Researcher: The target is a beta-lactamase from Campylobacter iguaniorum: MRKLVLFLFVALFLGCANNSQNLQKSSNLQTSKPRDIKLENLEKECFNGKKEACKELADSLQSKGEFEEAAKIYDYTCVKFQYIPACLSLAHLFETGKGVKQDLNVAKDIYTRACYSGDKQSCTKIR

The starting binder is this antibody Fv: VH: EVKLEESGGGLVQPGGSMKLSCAASGFTVKSRITDWVRQSPEKGLEWVAEIVKFRSSIAIHYAESVKGRFTVSRDDSKSSVYLQMNSLRAEDTGIYYCSGEYPYYWGQGTLVTVSA VL: QVVLTQSPGIMSASPGEKVTITCSASSSVFAMYWFQQKPGTSPKLWIYSASILASGVPARFRGSGSGTSYSLTISRMEAEDAATYYCQQNTPSSITFGGGTKLEIK

Predicted starting complex, target first:
């Protein structure tokens, strides 16, 4: 059983439900439209090492309400590429409890480390 | 409880080949992220390779020291990950661990000795 | 690739003593992980994301740091804490470990 405070590192991939299966079911139910080729291309680019594509994939999943999968991708991108924009998106999910169990200490830890890495917006969030 | 068991280690000559297995058992078996890490007295802990599975995608990454010589694969029907090691060198000697849901679960390690 | 330098390489501490182990990175990293390893066993995740204790780790342990400077602290040494501790970081190019700090009980 996965602890709900999984974040920031590869540990966030433990045992989580795969929201892409749910998305595919929704696509089949709704669709006379093309399947989501943008999402498929973003997946390919992300796993070929493009950190910006990884965040865009997570942003797209988030906009579709797939918060748990978005959090997984944000965490992968944050840790694997040290990509601060993905880290901040993940911290926001922990602040609001979307896709992850709310944990203000995890969010503060992420913002603290981002602040010390030079992200000034994050510095206003650690107070 | 998740358990990982490495196997396939042993003595091999330089230039030889060896295949390591990492078998997972227990409640939540299909690791999405599996890493191979080796340990020697000379170099300590050294990351070797990673296989990541997310949704329909698989990504595989190798340390520069093994790229082109080592290949990672997975067989989900056997809940296993493999490390094929070719063109082995003395510096590849060490205890090889697999780590599932890296770095949360670790096996006991299997010893690989590359010696003439 | 990022080189992690741990200090000291080996140290001893008496029961109840405060212990500090450091890990210095050759360039800035976002997160630092710590592992505990006892002889004849595999490494165990001990601290992740620089400061968060893994499940089951005693509260006397603390991780801290950012950028290039990280530390693991034991507020009061206990005999079971004798082990080797490794720091580890991720970068886009690879995962790297520190050389380890062997902590012995006096």

Where does it sit?

Modeller: Structures and outcomes here come from prediction, not measurement, so real binding may differ. H: and L: mark the binder's heavy and light chains, each numbered sequentially; target residues have no prefix. The Fv lies across several helices and the hydrophobic N-terminal segment. H:F54 rests against F47, E69, K72 and I73, while H:R55, H:S56 and H:S57 bond with E43. L:F30 nestles among C78, Q82, I84, C87 and R113, and L:S49 hydrogen-bonds to D109 and R113.

Researcher: What does H:P103S+L:I52V do?

Modeller: It ranks about level with the start, which stays. Position H:103 has no stable contact either way. In CDR-L2, L:I52 grazes V106 and D109, while the shorter valine settles against D109 in a shifted pose.

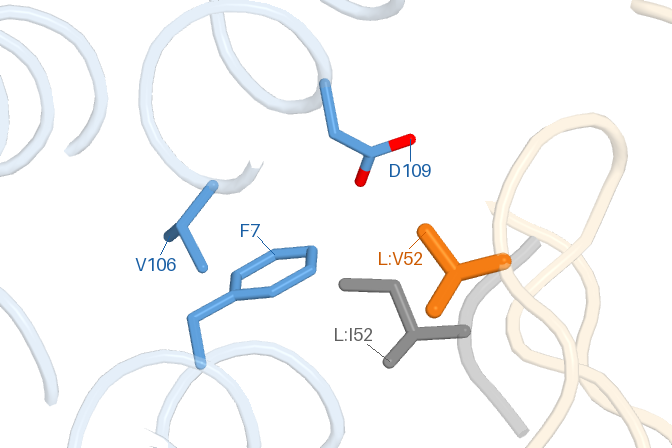
L:I52V near F7, V106 and D109, with the old side chain gray, the new one orange and target residues blue. The close-ups each come from a single predicted structure, whose polar contacts are dashed; some don't hold up in repeat predictions, and the text doesn't count them.

Researcher: And H:E101D+L:F30W?

Modeller: This ranks lower. H:E101 in CDR-H3 originally touches L14, and L:F30 fills its niche from CDR-L1, but the variant cannot be placed reliably. Tryptophan may be too bulky, or aspartate too short.

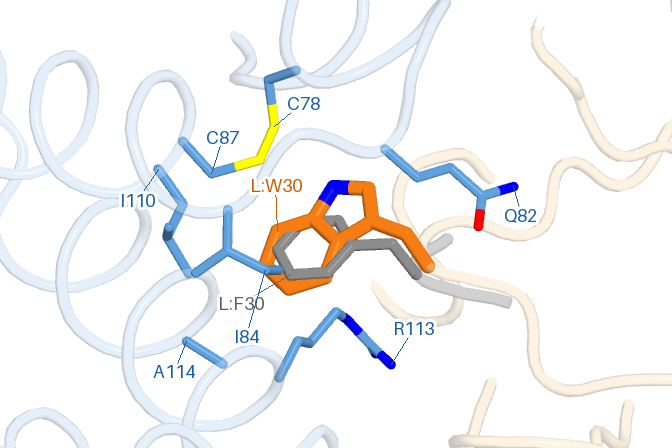
L:F30W with C78, Q82, I84, C87 and R113.

Researcher: What about H:E50R+H:R55G, both in CDR-H2?

Modeller: Lower, with no dependable pose. H:E50 has no steady partner to lose, but glycine removes the H:R55 salt bridge to E43. That loss could matter, as could reversing the charge at H:50.

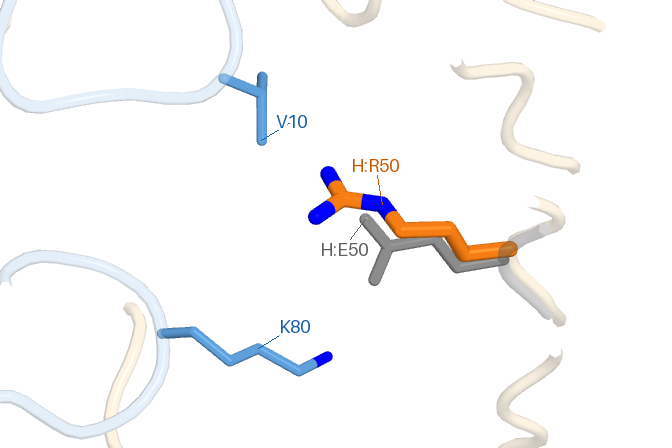
H:E50R laid onto the earlier pose, near V10 and K80.

Researcher: How does L:A31W+L:P92I fare?

Modeller: Its rank is essentially unchanged, so it is not kept. Tryptophan reaches V79 and R113, where alanine only brushes R113. In CDR-L3, isoleucine keeps proline's F81 contact and adds a backbone hydrogen bond to K80. L:F30 loses C78, possibly offsetting these gains.

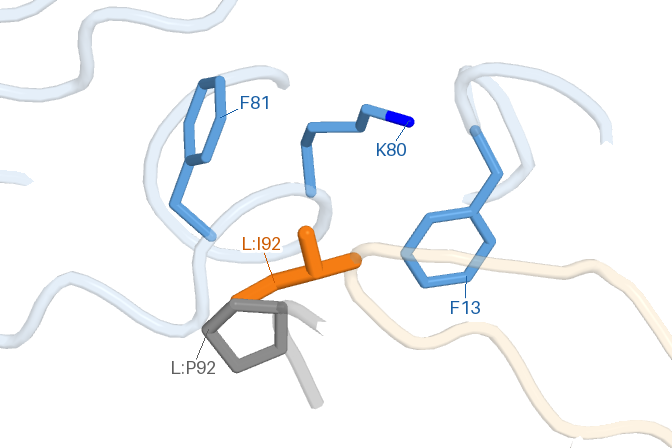
L:P92I with F13, K80 and F81.

Researcher: And L:F30Y+L:A31S?

Modeller: The variant ranks lower, and its placement is uncertain. Each change adds a hydroxyl. Burying one where L:F30 meets C78, I84 and C87 may be costly, though the serine near R113 could also contribute.

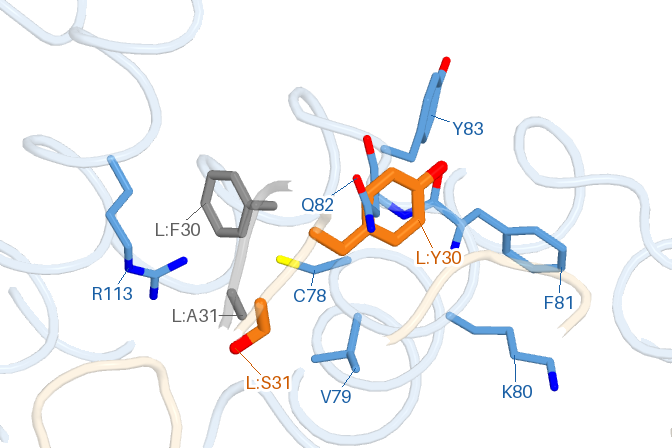
L:F30Y+L:A31S laid onto the earlier pose, beside C78, V79, Q82 and R113.

Researcher: What comes of H:E50Q+H:Y104L?

Modeller: It roughly ties with the start and is set aside. Unlike the glutamate, H:Q50 hydrogen-bonds to the F13 backbone and touches C16. Position H:104 stays unengaged. As the pose moves, H:R55 gains a salt bridge to E69, but L:F30 loses its backbone bond to R113.

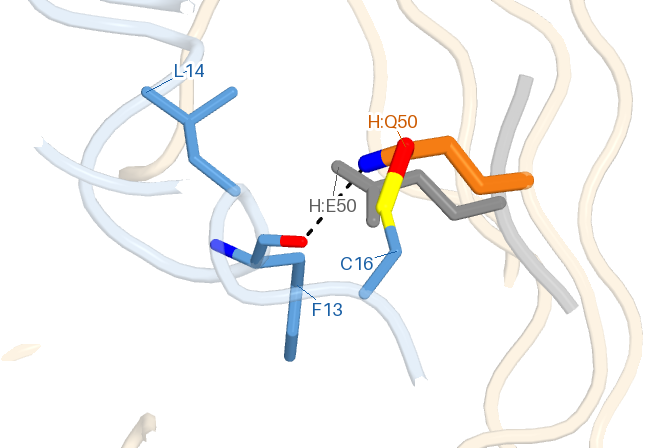
H:E50Q near F13, L14 and C16, with the old binder laid onto the new pose.

Researcher: Does H:R32H+L:Y33N make a difference?

Modeller: It ranks about the same, so the start remains. Histidine in CDR-H1 removes a positive charge close to K72 but only skims F13. Asparagine gives up tyrosine's faint contacts with L8 and V79. Any relief from repulsion may be small or cancelled.

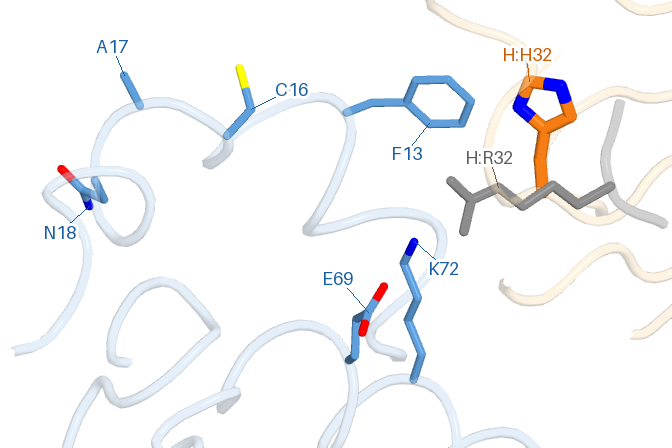
H:R32H with F13, E69 and K72.

Researcher: And H:E101V+L:A31R?

Modeller: That pair ranks lower and yields no trustworthy pose. Valine replaces the glutamate touching L14, and arginine brings positive charge beside R113. Repulsion is plausible, but the changes cannot be separated.

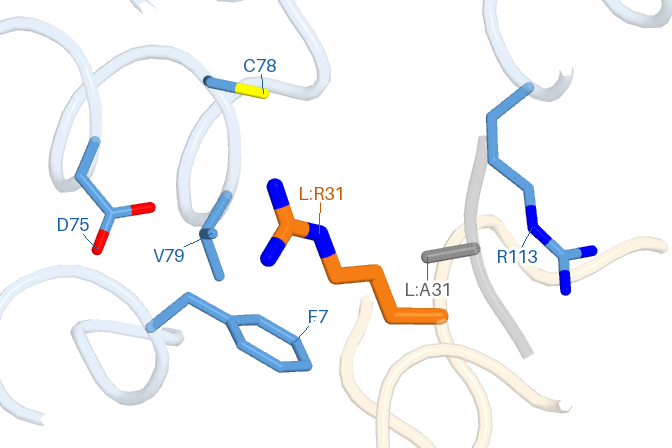
L:A31R with V79, C78 and R113.

Researcher: What happens with L:N90Y+L:T91G in CDR-L3?

Modeller: It ranks higher and becomes the best design so far. L:N90 touches V79 and makes a backbone hydrogen bond to Q82. Tyrosine drops that bond but spans V79 and F9, hydrophobic partners that suit a ring. Glycine keeps only threonine's slight K80 contact, and may help the loop adjust.

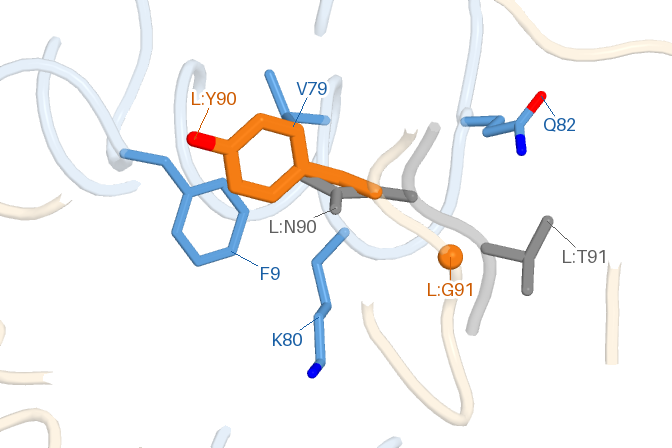
L:N90Y+L:T91G with F9, V79, K80 and Q82.

Researcher: From there, L:S28D+L:Y90F?

Modeller: It ranks below the best design so far. Position L:28 hardly reaches Q82 with either residue. L:F90 keeps V79 and regains the Q82 bond but loses F9, while L:I52 leaves V106 and L:S66 leaves Y116. The tyrosine hydroxyl may help set the pose, though the added charge could be responsible.

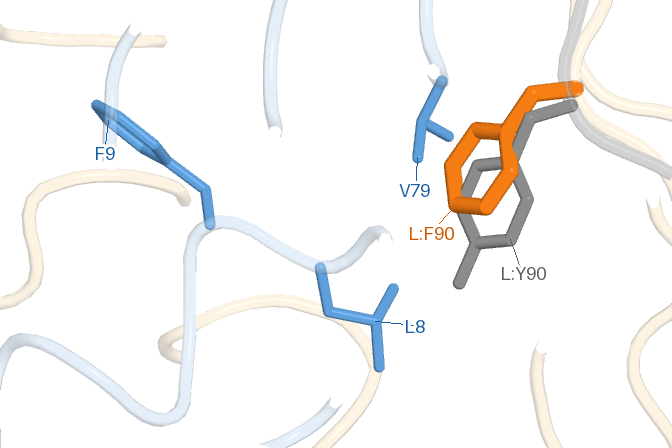
L:Y90F with L8, F9 and V79.

Researcher: How about H:V52R+L:F30D?

Modeller: Far lower, without a credible pose. Aspartate puts a charge in the largely hydrophobic niche of L:F30, and a long, charged arginine replaces a valine just touching F47. Both look like poor matches.

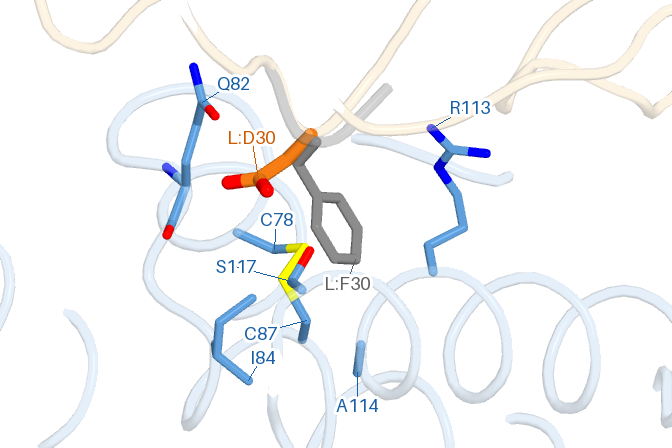
L:F30D laid onto the earlier pose, among C78, Q82, I84, C87 and R113.

Researcher: And H:Y102F+H:Y105R in CDR-H3?

Modeller: The ranking is lower. The H:102 ring goes from brushing F9 and V10 to brushing F7 and F9, and H:105 has no lasting contact either way. H:V52 and H:R55 even gain contacts with F47 and L61, respectively, so the contacts don't explain the drop.

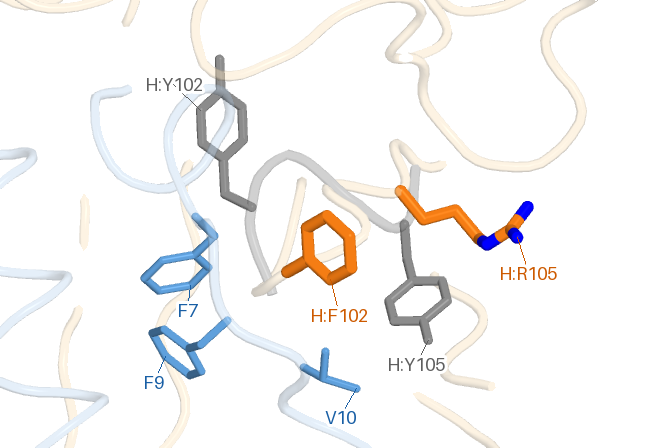
H:Y102F+H:Y105R near F7, F9 and V10, with the old binder laid onto the new pose.

Researcher: What does H:R32F do alone?

Modeller: It ranks higher and is carried forward with L:N90Y+L:T91G. Arginine lies against the like-charged K72, whereas phenylalanine contacts F9, F47, K72, I73 and Y76. H:V52 also settles against F47 and Y76. Since the histidine variant brings no gain, filling this hydrophobic patch probably matters beyond removing the charge.

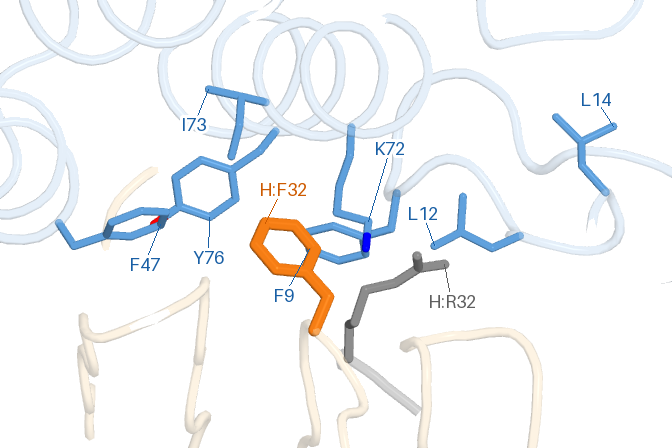
H:R32F with F9, F47, K72, I73 and Y76.

Researcher: And L:S49D+L:G91N?

Modeller: This ranks far below the best design so far. In CDR-L2, L:S49 touches L6 and F7 and hydrogen-bonds to D109 and R113; aspartate retains only a backbone bond to R113, perhaps because D109 repels it. Asparagine loses the L:G91 backbone bond to K80, and other light-chain contacts with L6 and L8 disappear.

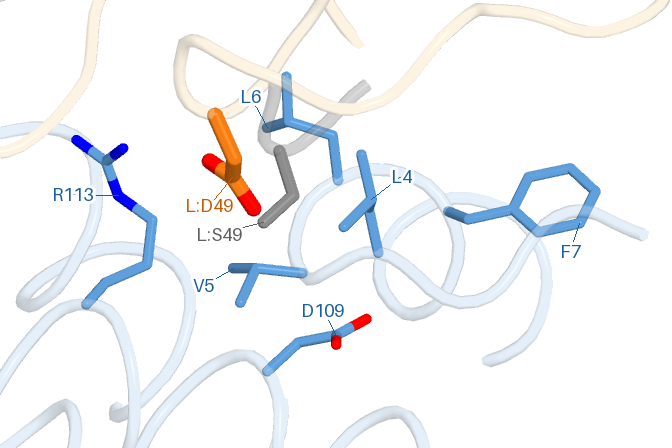
L:S49D with L6, F7, D109 and R113.

Researcher: What about H:Y104E+L:P92Y?

Modeller: It ranks higher, and both changes are kept. H:104 trades contact with V5 for a glancing one with K3. L:Y92 retains proline's F81 contact and backbone bond to K80, lies against N48, G49 and K80, and hydrogen-bonds to the backbone of F47, N48 and G49. L:F30 gains I110 and A114, though H:F32 loses F9. Tyrosine's reach and hydroxyl, which the earlier isoleucine lacks, offer the likelier explanation, but neither change is tested alone.

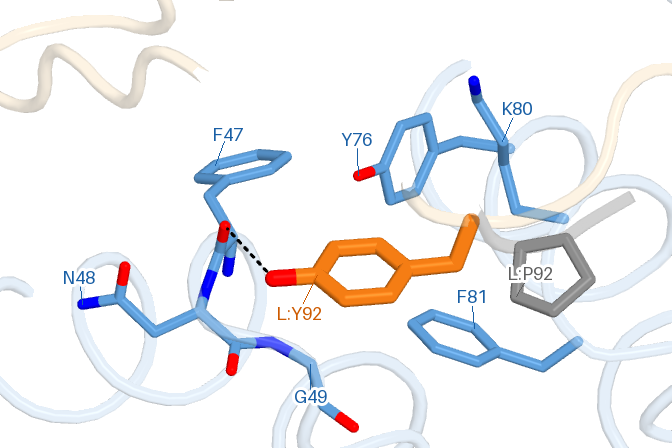
L:P92Y with F47, N48, G49, K80 and F81.

Researcher: Which design is best overall?

Modeller: The one carrying H:R32F+H:Y104E+L:N90Y+L:T91G+L:P92Y. It ranks far higher than the start, with a confidently predicted interface.

Its sequence is: VH: EVKLEESGGGLVQPGGSMKLSCAASGFTVKSFITDWVRQSPEKGLEWVAEIVKFRSSIAIHYAESVKGRFTVSRDDSKSSVYLQMNSLRAEDTGIYYCSGEYPEYWGQGTLVTVSA VL: QVVLTQSPGIMSASPGEKVTITCSASSSVFAMYWFQQKPGTSPKLWIYSASILASGVPARFRGSGSGTSYSLTISRMEAEDAATYYCQQYGYSSITFGGGTKLEIK

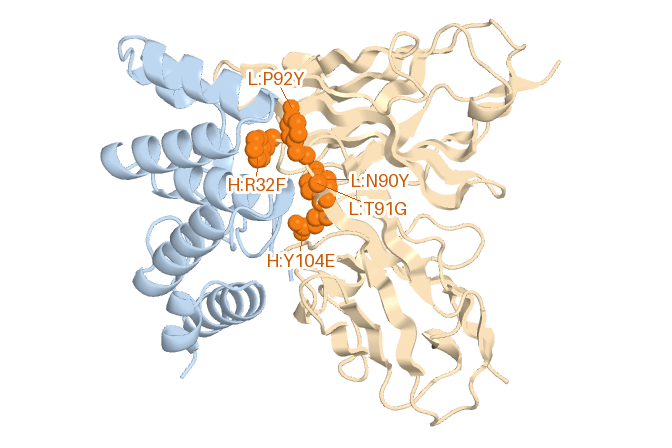
The final complex, with the target pale blue, the binder pale orange and changed side chains as orange spheres.

Researcher: So what does this target want from a binder?

Modeller: The predictions favor aromatic rings on its hydrophobic patches: phenylalanines at H:32 and H:54 around F47 and I73, phenylalanine at L:30 beside I84 and C87, and tyrosine at L:90 against V79. Tyrosine at L:92 adds hydrogen bonds to the backbone from F47 to G49, while glycine at L:91 bonds through its own backbone to K80.

Polar partners complete the modelled interface: H:S56 and H:S57 with E43, H:R55 with E66 and E69, H:E50 with K80, and a small, neutral L:S49 with R113. The predictions argue against like charges beside K72, D109 or R113, and against larger or more polar replacements for L:F30, although only the K72 lesson rests on a change made alone.